The target is a DUF86 domain-containing protein from Acetobacteraceae.

Target sequence: MTRAPRDDVALLRDILKSAEAALRFAEGLDERAFLASELHQQAIIRAIGIVGEAAWRMTPGFKAAHADVPWQAMAGMRHRIVHDYADVDLDLVWRVVVHELPPLVSRLRPLVPRDESA

Starting binder sequence: MSKLDKKKKELKDLIEKAMERVKKGKGEIDEDDEDFFKSGETLLKALKKSKSSKEVKRVLRGFRFTVFVYFSDSKDPEDIKLEKQVEKMEQ

Structure prediction before any mutation:
Amino acid sequence: MTRAPRDDVALLRDILKSAEAALRFAEGLDERAFLASELHQQAIIRAIGIVGEAAWRMTPGFKAAHADVPWQAMAGMRHRIVHDYADVDLDLVWRVVVHELPPLVSRLRPLVPRDESA
Amino acid sequence: MSKLDKKKKELKDLIEKAMERVKKGKGEIDEDDEDFFKSGETLLKALKKSKSSKEVKRVLRGFRFTVFVYFSDSKDPEDIKLEKQVEKMEQ
């Protein structure tokens, strides 16, 4: 079994950390509360941005080894979130956090190497 | 034809249909279209190698996410139909 390149593992950890942070930021909110809170909006948008950026930077080899993961669509999220110059699609942001991040985290978490075991 | 083989064929046909639809609808290919084509091709390769229901379900979930990102705000009836087909298949 070939170990993932060091940068890919760090990127994967960044994705998980940021996706899990977005889920925590959304805890206890409904969509109405989210739309009324610029603080939660900005925190969640930044977290999703990090997910997309890290997915974009993943090496072709790692993406090919886990081809069921939608790496390119994850990278494309940032383009879809920002509709117009500085305009943000908050409905899309909310749907990503509530409906798309949980299964994504579940798929990605097993991919983190367990290098502390021998 | 096994149940797994039927599901793989159904998903393959749906991914290819989605890619063809995006390709035919464009005079110029933008970055979102390129991401969709790359995602579709990658998912088809993963699907071809899938040998279990679990692996096929992983591909289906990746495709659903891809369709969500690409078609999320579309009002085109054919895009909405595609999204519904993907959702139905996941059930």
């Amino acid at each position: 079994m070939t170990r993932a390149p060091r940068d890919d593992v760090a990127l994967l950890r960044d994705i998980l950390k940021s996706a899990e942070a977005a889920l925590r930021f959304a805890e206890g909110l409904d969509e109405r509360a989210f739309l009324a809170s610029e603080l939660h909006q900005q925190a969640i948008i930044r977290a999703i941005g990090i997910v997309g950026e890290a997915a974009w930077r993943m090496t072709p080899g790692f993406k090919a080894a886990h081809a069921d993961v939608p790496w390119q669509a994850m990278a494309g999220m940032r383009h879809r979130i920002v509709h117009d110059y500085a305009d943000v699609d908050l409905d899309l942001v909310w749907r990503v956090v509530v409906h798309e991040l949980p299964p994504l985290v579940s798929r990605l978490r097993p991919l983190v190497p367990r290098d502390e075991s021998a | 034809m096994s149940k797994l083989d039927k599901k793989k064929k159904e998903l393959k046909d749906l991914i290819e249909k989605a890619m063809e639809r995006v390709k035919k609808g464009k005079g110029e290919i933008d970055e979102d279209d390129e991401d969709f084509f790359k995602s579709g091709e990658t998912l088809l390769k993963a699907l071809k190698k899938s040998k279990s229901s679990k692996e096929v379900k992983r591909v289906l979930r990746g495709f659903r996410f891809t369709v969500f990102v690409y078609f999320s705000d579309s009002k085109d009836p054919e895009d909405i139909k595609l999204e519904k087909q993907v959702e139905k298949m996941e059930q």

Every structure and outcome here is computed, so each verdict comes from a prediction rather than an assay.

The first candidate carries F65I. Phe65, in the binder's third helix, rests against the target's Pro70, Ala73, Met74, Met77 and Glu100. The predicted change in binding is a large decrease, and the model cannot place the variant reliably. Isoleucine is hydrophobic too, but its shorter, branched side chain probably cannot fill the space the ring occupies.

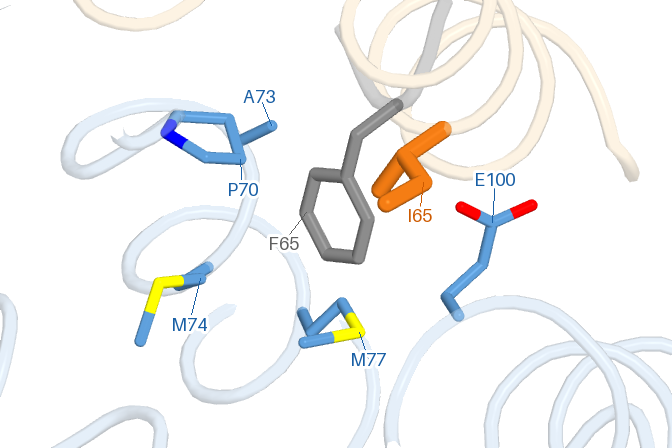
F65I beside target Pro70, Ala73, Met74, Met77 and Glu100, with the old side chain gray, the new one orange and target residues blue. These views use one predicted model apiece and draw its polar contacts as dashes; only those that persist from model to model count as bonds in the text.

V69S changes the binder one helical turn further on, where Val69 lies against target Ala73 and Met77 and its backbone hydrogen-bonds to Arg80. Predicted affinity is sharply down, with no dependable pose. Serine keeps the same backbone groups, so the likely cost is the loss of nonpolar contact.

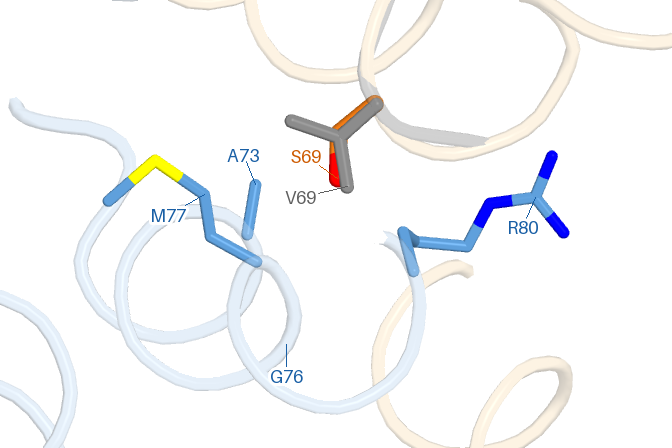
V69S laid onto the parent's pose, near target Ala73, Met77 and Arg80.

D32L and L43Y both fall in the binder's second helix. Asp32 grazes target His79 and Arg80, while Leu43 leans on target Asp68. For this binder, the pair is predicted to hinder binding, and the placement becomes uncertain. Losing an acid near Arg80 or adding a bulky ring near Asp68 could each be responsible.

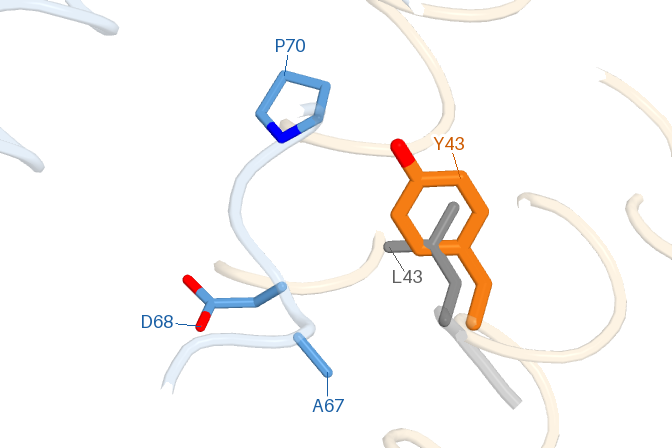
L43Y near target Ala67, Asp68 and Pro70.

V59P replaces a third-helix valine that only brushes target Asp68. Modelling suggests far poorer binding, with no settled complex. Proline lacks the amide hydrogen a helix needs, so it probably distorts the helix carrying binder Phe65 and Val69.

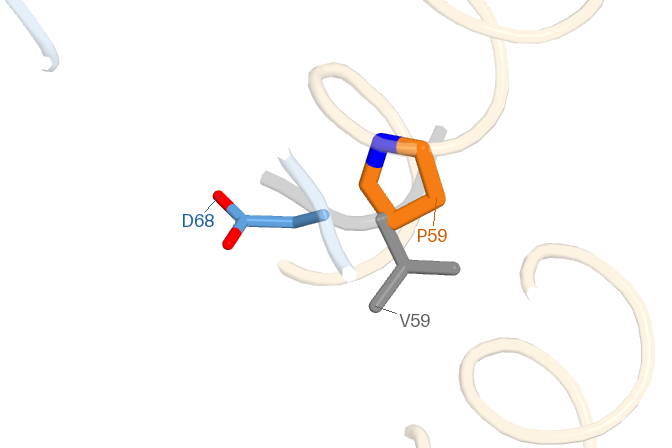
V59P next to target Asp68.

The next candidate combines R58S and S72K in the same helix. Binder Arg58 touches target Asp68 and the like-charged Arg107, and binder Ser72 hydrogen-bonds to target Arg80. In the model, this variant looks like a worse binder than the parent sequence. Ser58 hydrogen-bonds to Asp68, while Lys72 touches target Leu92 and forms a salt bridge with Asp89 but brings its positive charge close to Arg80. That repulsion, or the lost contact with Arg107, may outweigh the new bonds.

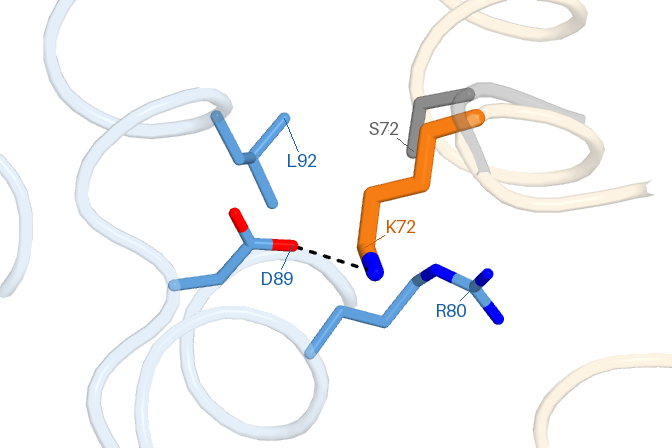
S72K among target Arg80, Asp89 and Leu92.

K38E, S39D, F68L and Y70P span the second and third helices. Binder Lys38 lies against target Gln72, and Ser39 skims Gln72 and Ala73. Binder Phe68 covers target Leu92, Arg95, Val96 and Glu100, and Tyr70 lightly touches Arg80. Computed binding shows a large decrease, and no trustworthy pose emerges. A proline in the main contact helix is the obvious suspect, though no replacement is isolated.

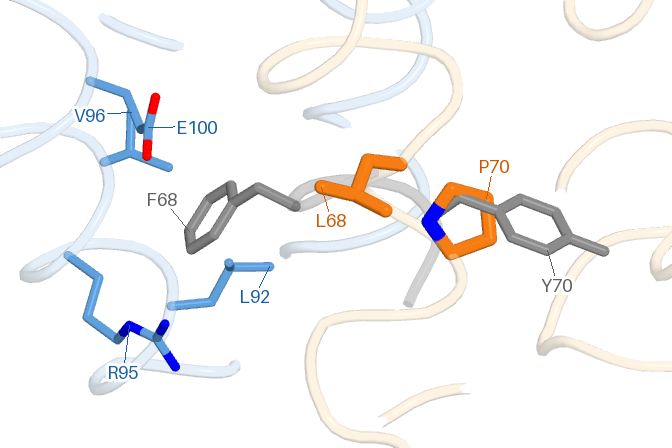
F68L and Y70P laid onto the parent's pose, with target Leu92, Arg95, Val96 and Glu100.

D73S sits in the loop after the binder's third helix, where Asp73 has only glancing contact with target Arg80 and His83. Predicted affinity is up, and this candidate becomes the parent sequence. Ser73 itself just brushes target Arg80 and Asp89, but contacts appear elsewhere: binder Asp35 with target Gln72, binder Ala46 with target Asp68, and binder Tyr70 with target Ala73. Removing a negative charge near Asp89 may let the binder settle more closely.

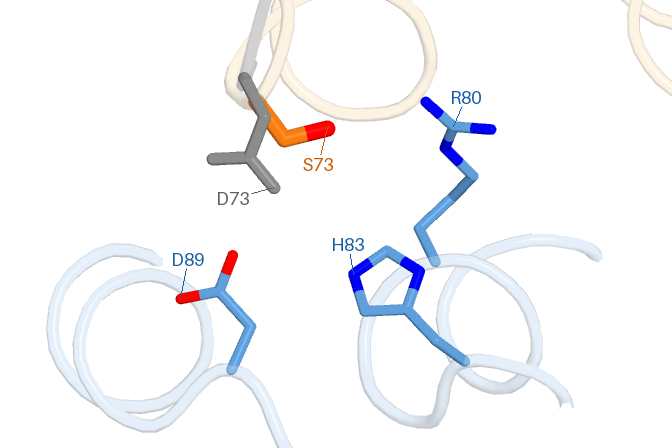
D73S near target Arg80, His83 and Asp89.

G62S and F68L come together in the third helix. Binder Gly62 scarcely meets target Asp68 and Pro70, while Phe68 lies across target Leu92, Arg95, Val96 and Glu100. The pair is predicted to help binding, and both are carried forward. Ser62 hydrogen-bonds to the backbone of Asp68 and rests on Pro70, and Leu68 keeps the ring's partners. Binder Arg64, Tyr70 and Ser73 gain hydrogen bonds, while binder Leu43, Phe65 and Thr66 give up some packing. The serine's bond is a plausible source of the gain, but the credit cannot be divided.

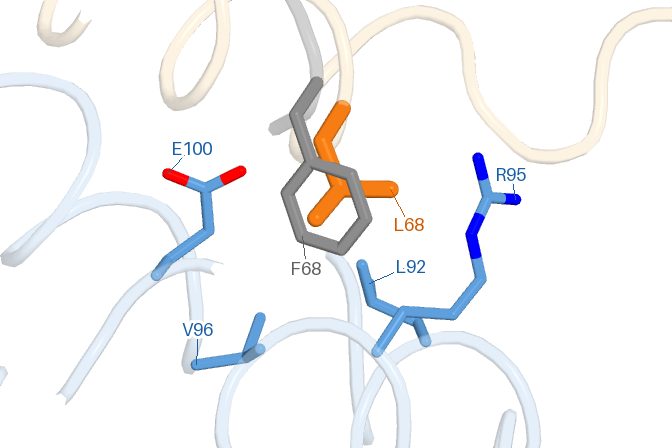
F68L against target Leu92, Arg95, Val96 and Glu100.

S62W replaces that serine, with its bond to the target's Asp68 backbone and its contact with Pro70. The calculation suggests far poorer binding, and it finds no reliable arrangement. Tryptophan lacks the hydroxyl and is probably much too large for a position so close to the target's loop.

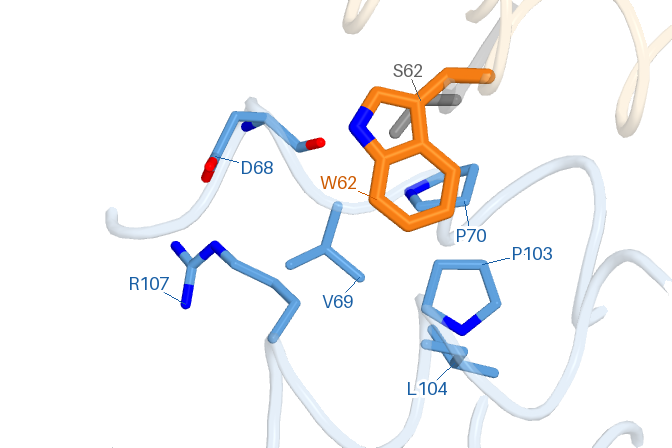
S62W near target Asp68, Pro70, Leu104 and Arg107.

D35N, S62T, Y70W and S73D all alter hydrogen-bonding residues. Binder Asp35 bonds to target Gln72, Ser62 to the Asp68 backbone and Ser73 to Arg80. Binder Tyr70 bonds to the Gln72 backbone and to Arg80, and also touches Ala73. The variant is expected to be a much worse binder than the parent sequence. Thr62 keeps the serine's contacts, but Asn35 shifts to target Trp56, Trp70 retains only faint contact, and Asp73 sits near the like-charged target Asp89. Binder Ala46 and Arg58 also lose contacts. Lost hydrogen bonds and charge repulsion probably contribute, the latter consistent with the earlier D73S result.

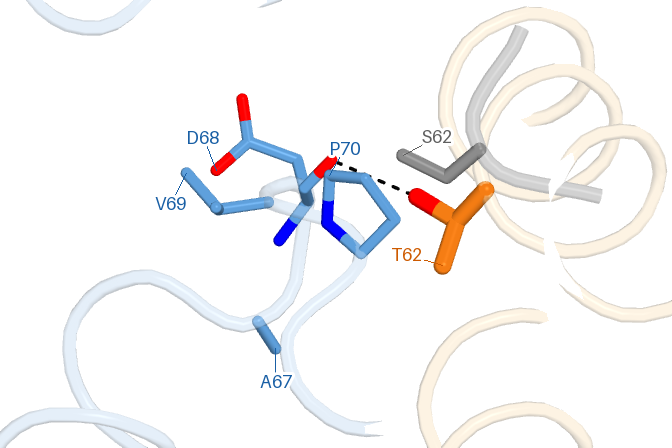
S62T beside target Ala67, Asp68, Val69 and Pro70.

V69W replaces the binder valine that now touches target Ala73, Met77 and Arg80, with its backbone bonded to Arg80. The predicted change is a large decrease in binding, without a credible pose. Taken with V69S, this suggests a site that needs nonpolar contact but cannot accommodate a broad, rigid ring.

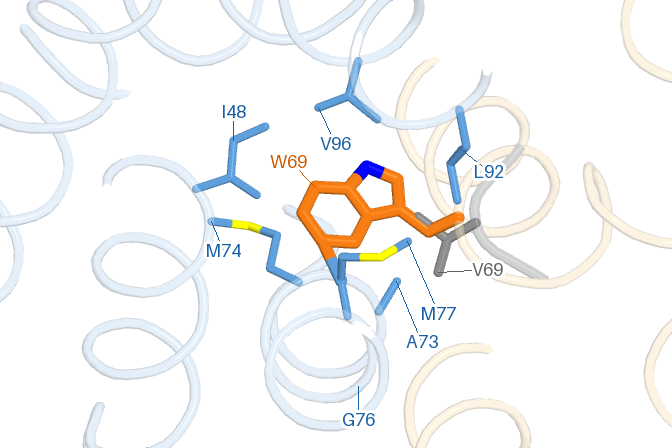
V69W among target Ala73, Met74, Met77, Leu92 and Val96.

F65A returns to binder Phe65, here in contact with target Pro70, Met74, Met77, Val96 and Glu100. Computed affinity is steeply down, and the binder has no well-defined position. A methyl group presumably leaves this largely hydrophobic pocket empty, supporting the reading of F65I.

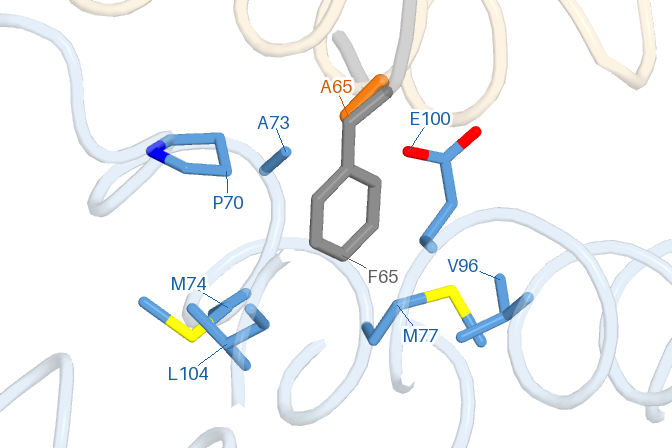
F65A with target Pro70, Met74, Met77, Val96 and Glu100.

R58E, S62R, F65M and S72E run along the third helix. Binder Arg58 touches target Asp68 and Arg107, Ser62 bonds to the Asp68 backbone, Phe65 fills its pocket, and Ser72 skims target Asp89, Leu92 and Arg95. The set is predicted to hinder binding severely, and no dependable complex results. Losing the ring at 65 and crowding position 62 both echo earlier single replacements, and the new glutamates may also be repelled by the target's aspartates.

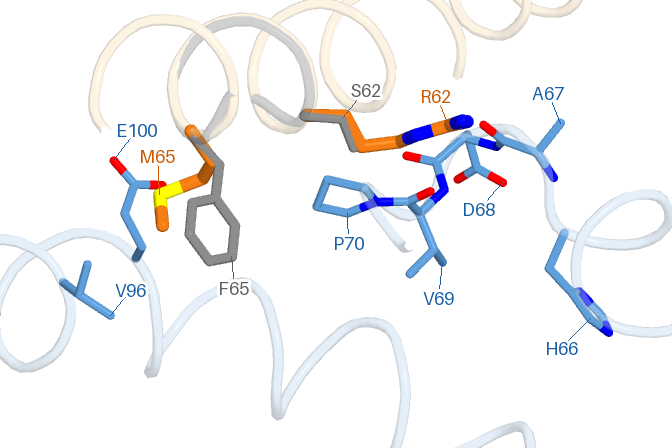
F65M and S62R laid onto the parent's pose, near target Asp68, Pro70, Val96 and Glu100.

Another candidate pairs S62W with Y70W. Binder Ser62 meets target Asp68 and Pro70, and binder Tyr70 meets target Gln72, Ala73 and Arg80. Modelling points to far poorer binding, again with an uncertain placement. S62W does this alone, so the result says little about Y70W beyond its offering no rescue.

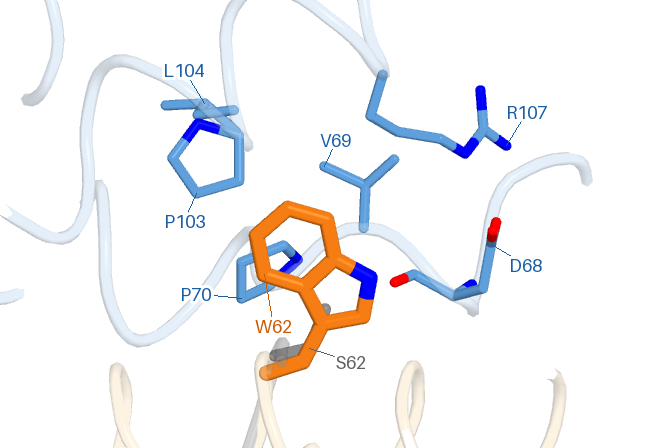
S62W with target Asp68, Val69, Pro70 and Pro103.

L43T, R58F, F65H and L68A follow. Binder Leu43 grazes target Ala67, Arg58 touches Asp68 and Arg107, Phe65 sits by Met74 and Met77, and Leu68 covers Leu92 and Val96. This variant looks, by prediction, like a much worse binder than the parent sequence, and it has no reliable pose. Histidine is smaller and more polar than phenylalanine, and alanine is shorter than leucine, so the hydrophobic center probably suffers twice, although the other replacements may contribute.

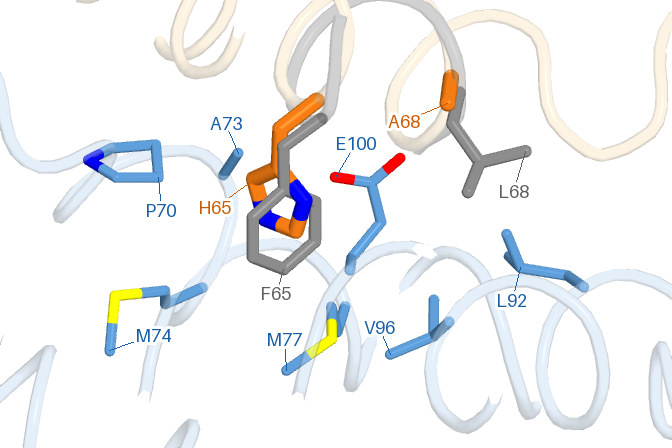
F65H and L68A laid onto the parent's pose, near target Met74, Met77, Leu92 and Val96.

A46V and S72G affect opposite ends of the interface. Ala46, in the binder's second helix, rests on target Ala67, and Ser72, at the end of the third, lightly meets target Asp89, Leu92 and Arg95. The predicted change in binding is an increase, making this the parent sequence. Val46 reaches both Ala67 and Asp68, and the Gly72 backbone hydrogen-bonds to Arg95. Binder Arg64 and Thr66 gain packing, while Tyr70 and Ser73 lose their bonds to target Gln72 and Arg80, respectively. Valine's added surface or glycine's freedom at the helix end could explain the gain.

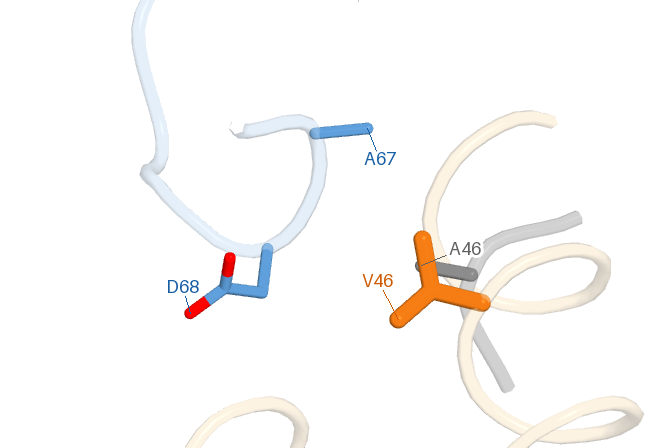
A46V beside target Ala67 and Asp68.

L68Y and E83K both involve target Arg95. Binder Leu68 touches it along with Leu92, Val96 and Glu100, and Glu83, in the binder's fourth helix, forms a salt bridge with it. Predicted affinity is down. Tyr68 hydrogen-bonds to Arg95 but leaves the other partners, and Lys83 makes no lasting contact. Binder Glu87 takes over the salt bridge, while Val46, Arg64 and Thr66 lose packing. Since phenylalanine covered this patch earlier, the tyrosine's hydroxyl or the charge reversal seems a likelier cause than the ring.

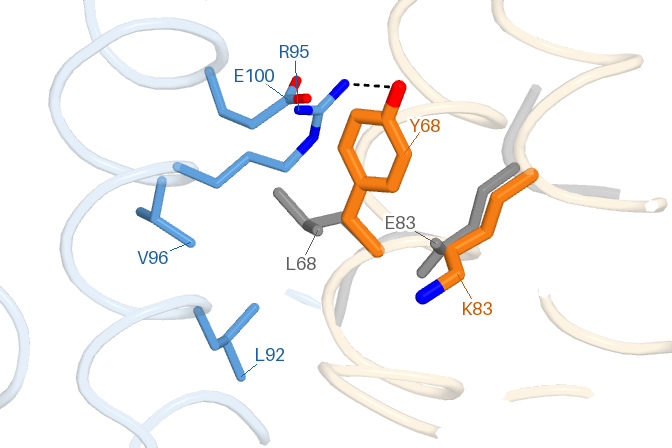
L68Y and E83K, with target Leu92, Arg95, Val96 and Glu100.

S62A and S73Y replace two binder serines. Ser62 bonds to the target's Asp68 backbone and touches Pro70, and Ser73 now bonds to target Asp89. For this binder, the pair is expected to hinder binding. Ala62 keeps only the Pro70 contact, Tyr73 touches and bonds to target Arg80 instead, and binder Val46 loses Asp68. The new Arg80 contact apparently does not repay the lost serine bonds, though neither replacement can be blamed alone.

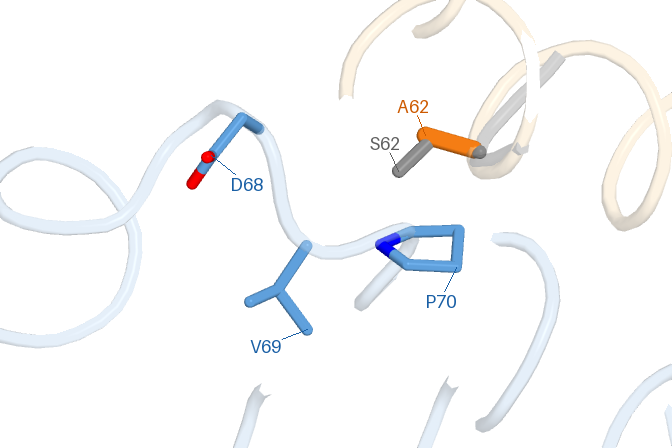
S62A near target Asp68, Val69 and Pro70.

The next candidate carries T66H, V69M, E87R and M89H. Binder Thr66 rests on target Ala73, and Val69 touches Ala73, Met77 and Arg80. Binder Glu87, in the fourth helix, and Met89, in the loop beyond, make no persistent contact. Modelling suggests better binding, and all four are kept. His66 spreads over target Pro70, Gln72 and Ala73, Met69 retains the valine's partners and backbone bond, Arg87 reaches target His99, and His89 stays clear. Binder Asp32 gains a bond to target His79, while Val46 and Arg64 lose contacts. Broader coverage may explain the gain, and flexible methionine plausibly fits where tryptophan does not, but no replacement is isolated.

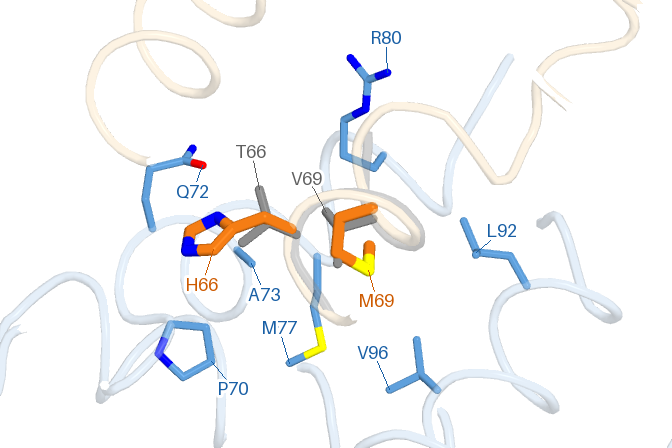
V69M and T66H against target Pro70, Gln72, Ala73, Met77 and Arg80.

That candidate is the best overall, with a confidently modelled interface and far better predicted binding than the start. It carries A46V, G62S, T66H, F68L, V69M, S72G, D73S, E87R and M89H.

Final binder sequence: MSKLDKKKKELKDLIEKAMERVKKGKGEIDEDDEDFFKSGETLLKVLKKSKSSKEVKRVLRSFRFHVLMYFGSSKDPEDIKLEKQVRKHEQ

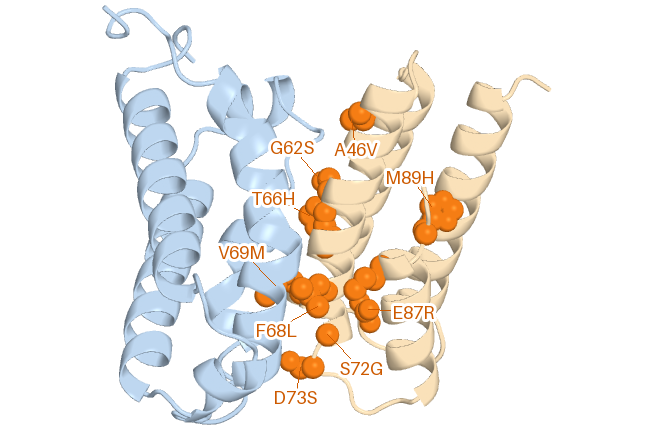
The final complex, with the target pale blue, the binder pale orange and side chains that differ from the start as orange spheres.

The predictions favor an unbroken binder helix laid across the target's hydrophobic surface. They favor phenylalanine at binder position 65, against target Pro70, Met74 and Met77, where isoleucine and alanine each cost heavily. Binder position 69 suits a medium nonpolar side chain, valine or methionine, over target Ala73 and Met77. Binder position 68 takes leucine or phenylalanine over target Leu92 and Val96. At binder position 62, a small serine can bond to the target's Asp68 backbone.

Around that center, the favored binder has neutral Ser73 by target Asp89, and acidic side chains facing basic ones, with Asp32 at target Arg80 and Glu83 at target Arg95. Binder Asp35 bonds to target Gln72, and the Tyr70 backbone to target Arg80. Binder Val46, His66, Gly72 and Arg87 add contacts, though each is supported only in combination. The predictions argue against proline in the contact helix, bulk at binder position 62, serine or tryptophan at 69 and aspartate at 73, and they caution against trading established packing for a new polar bond.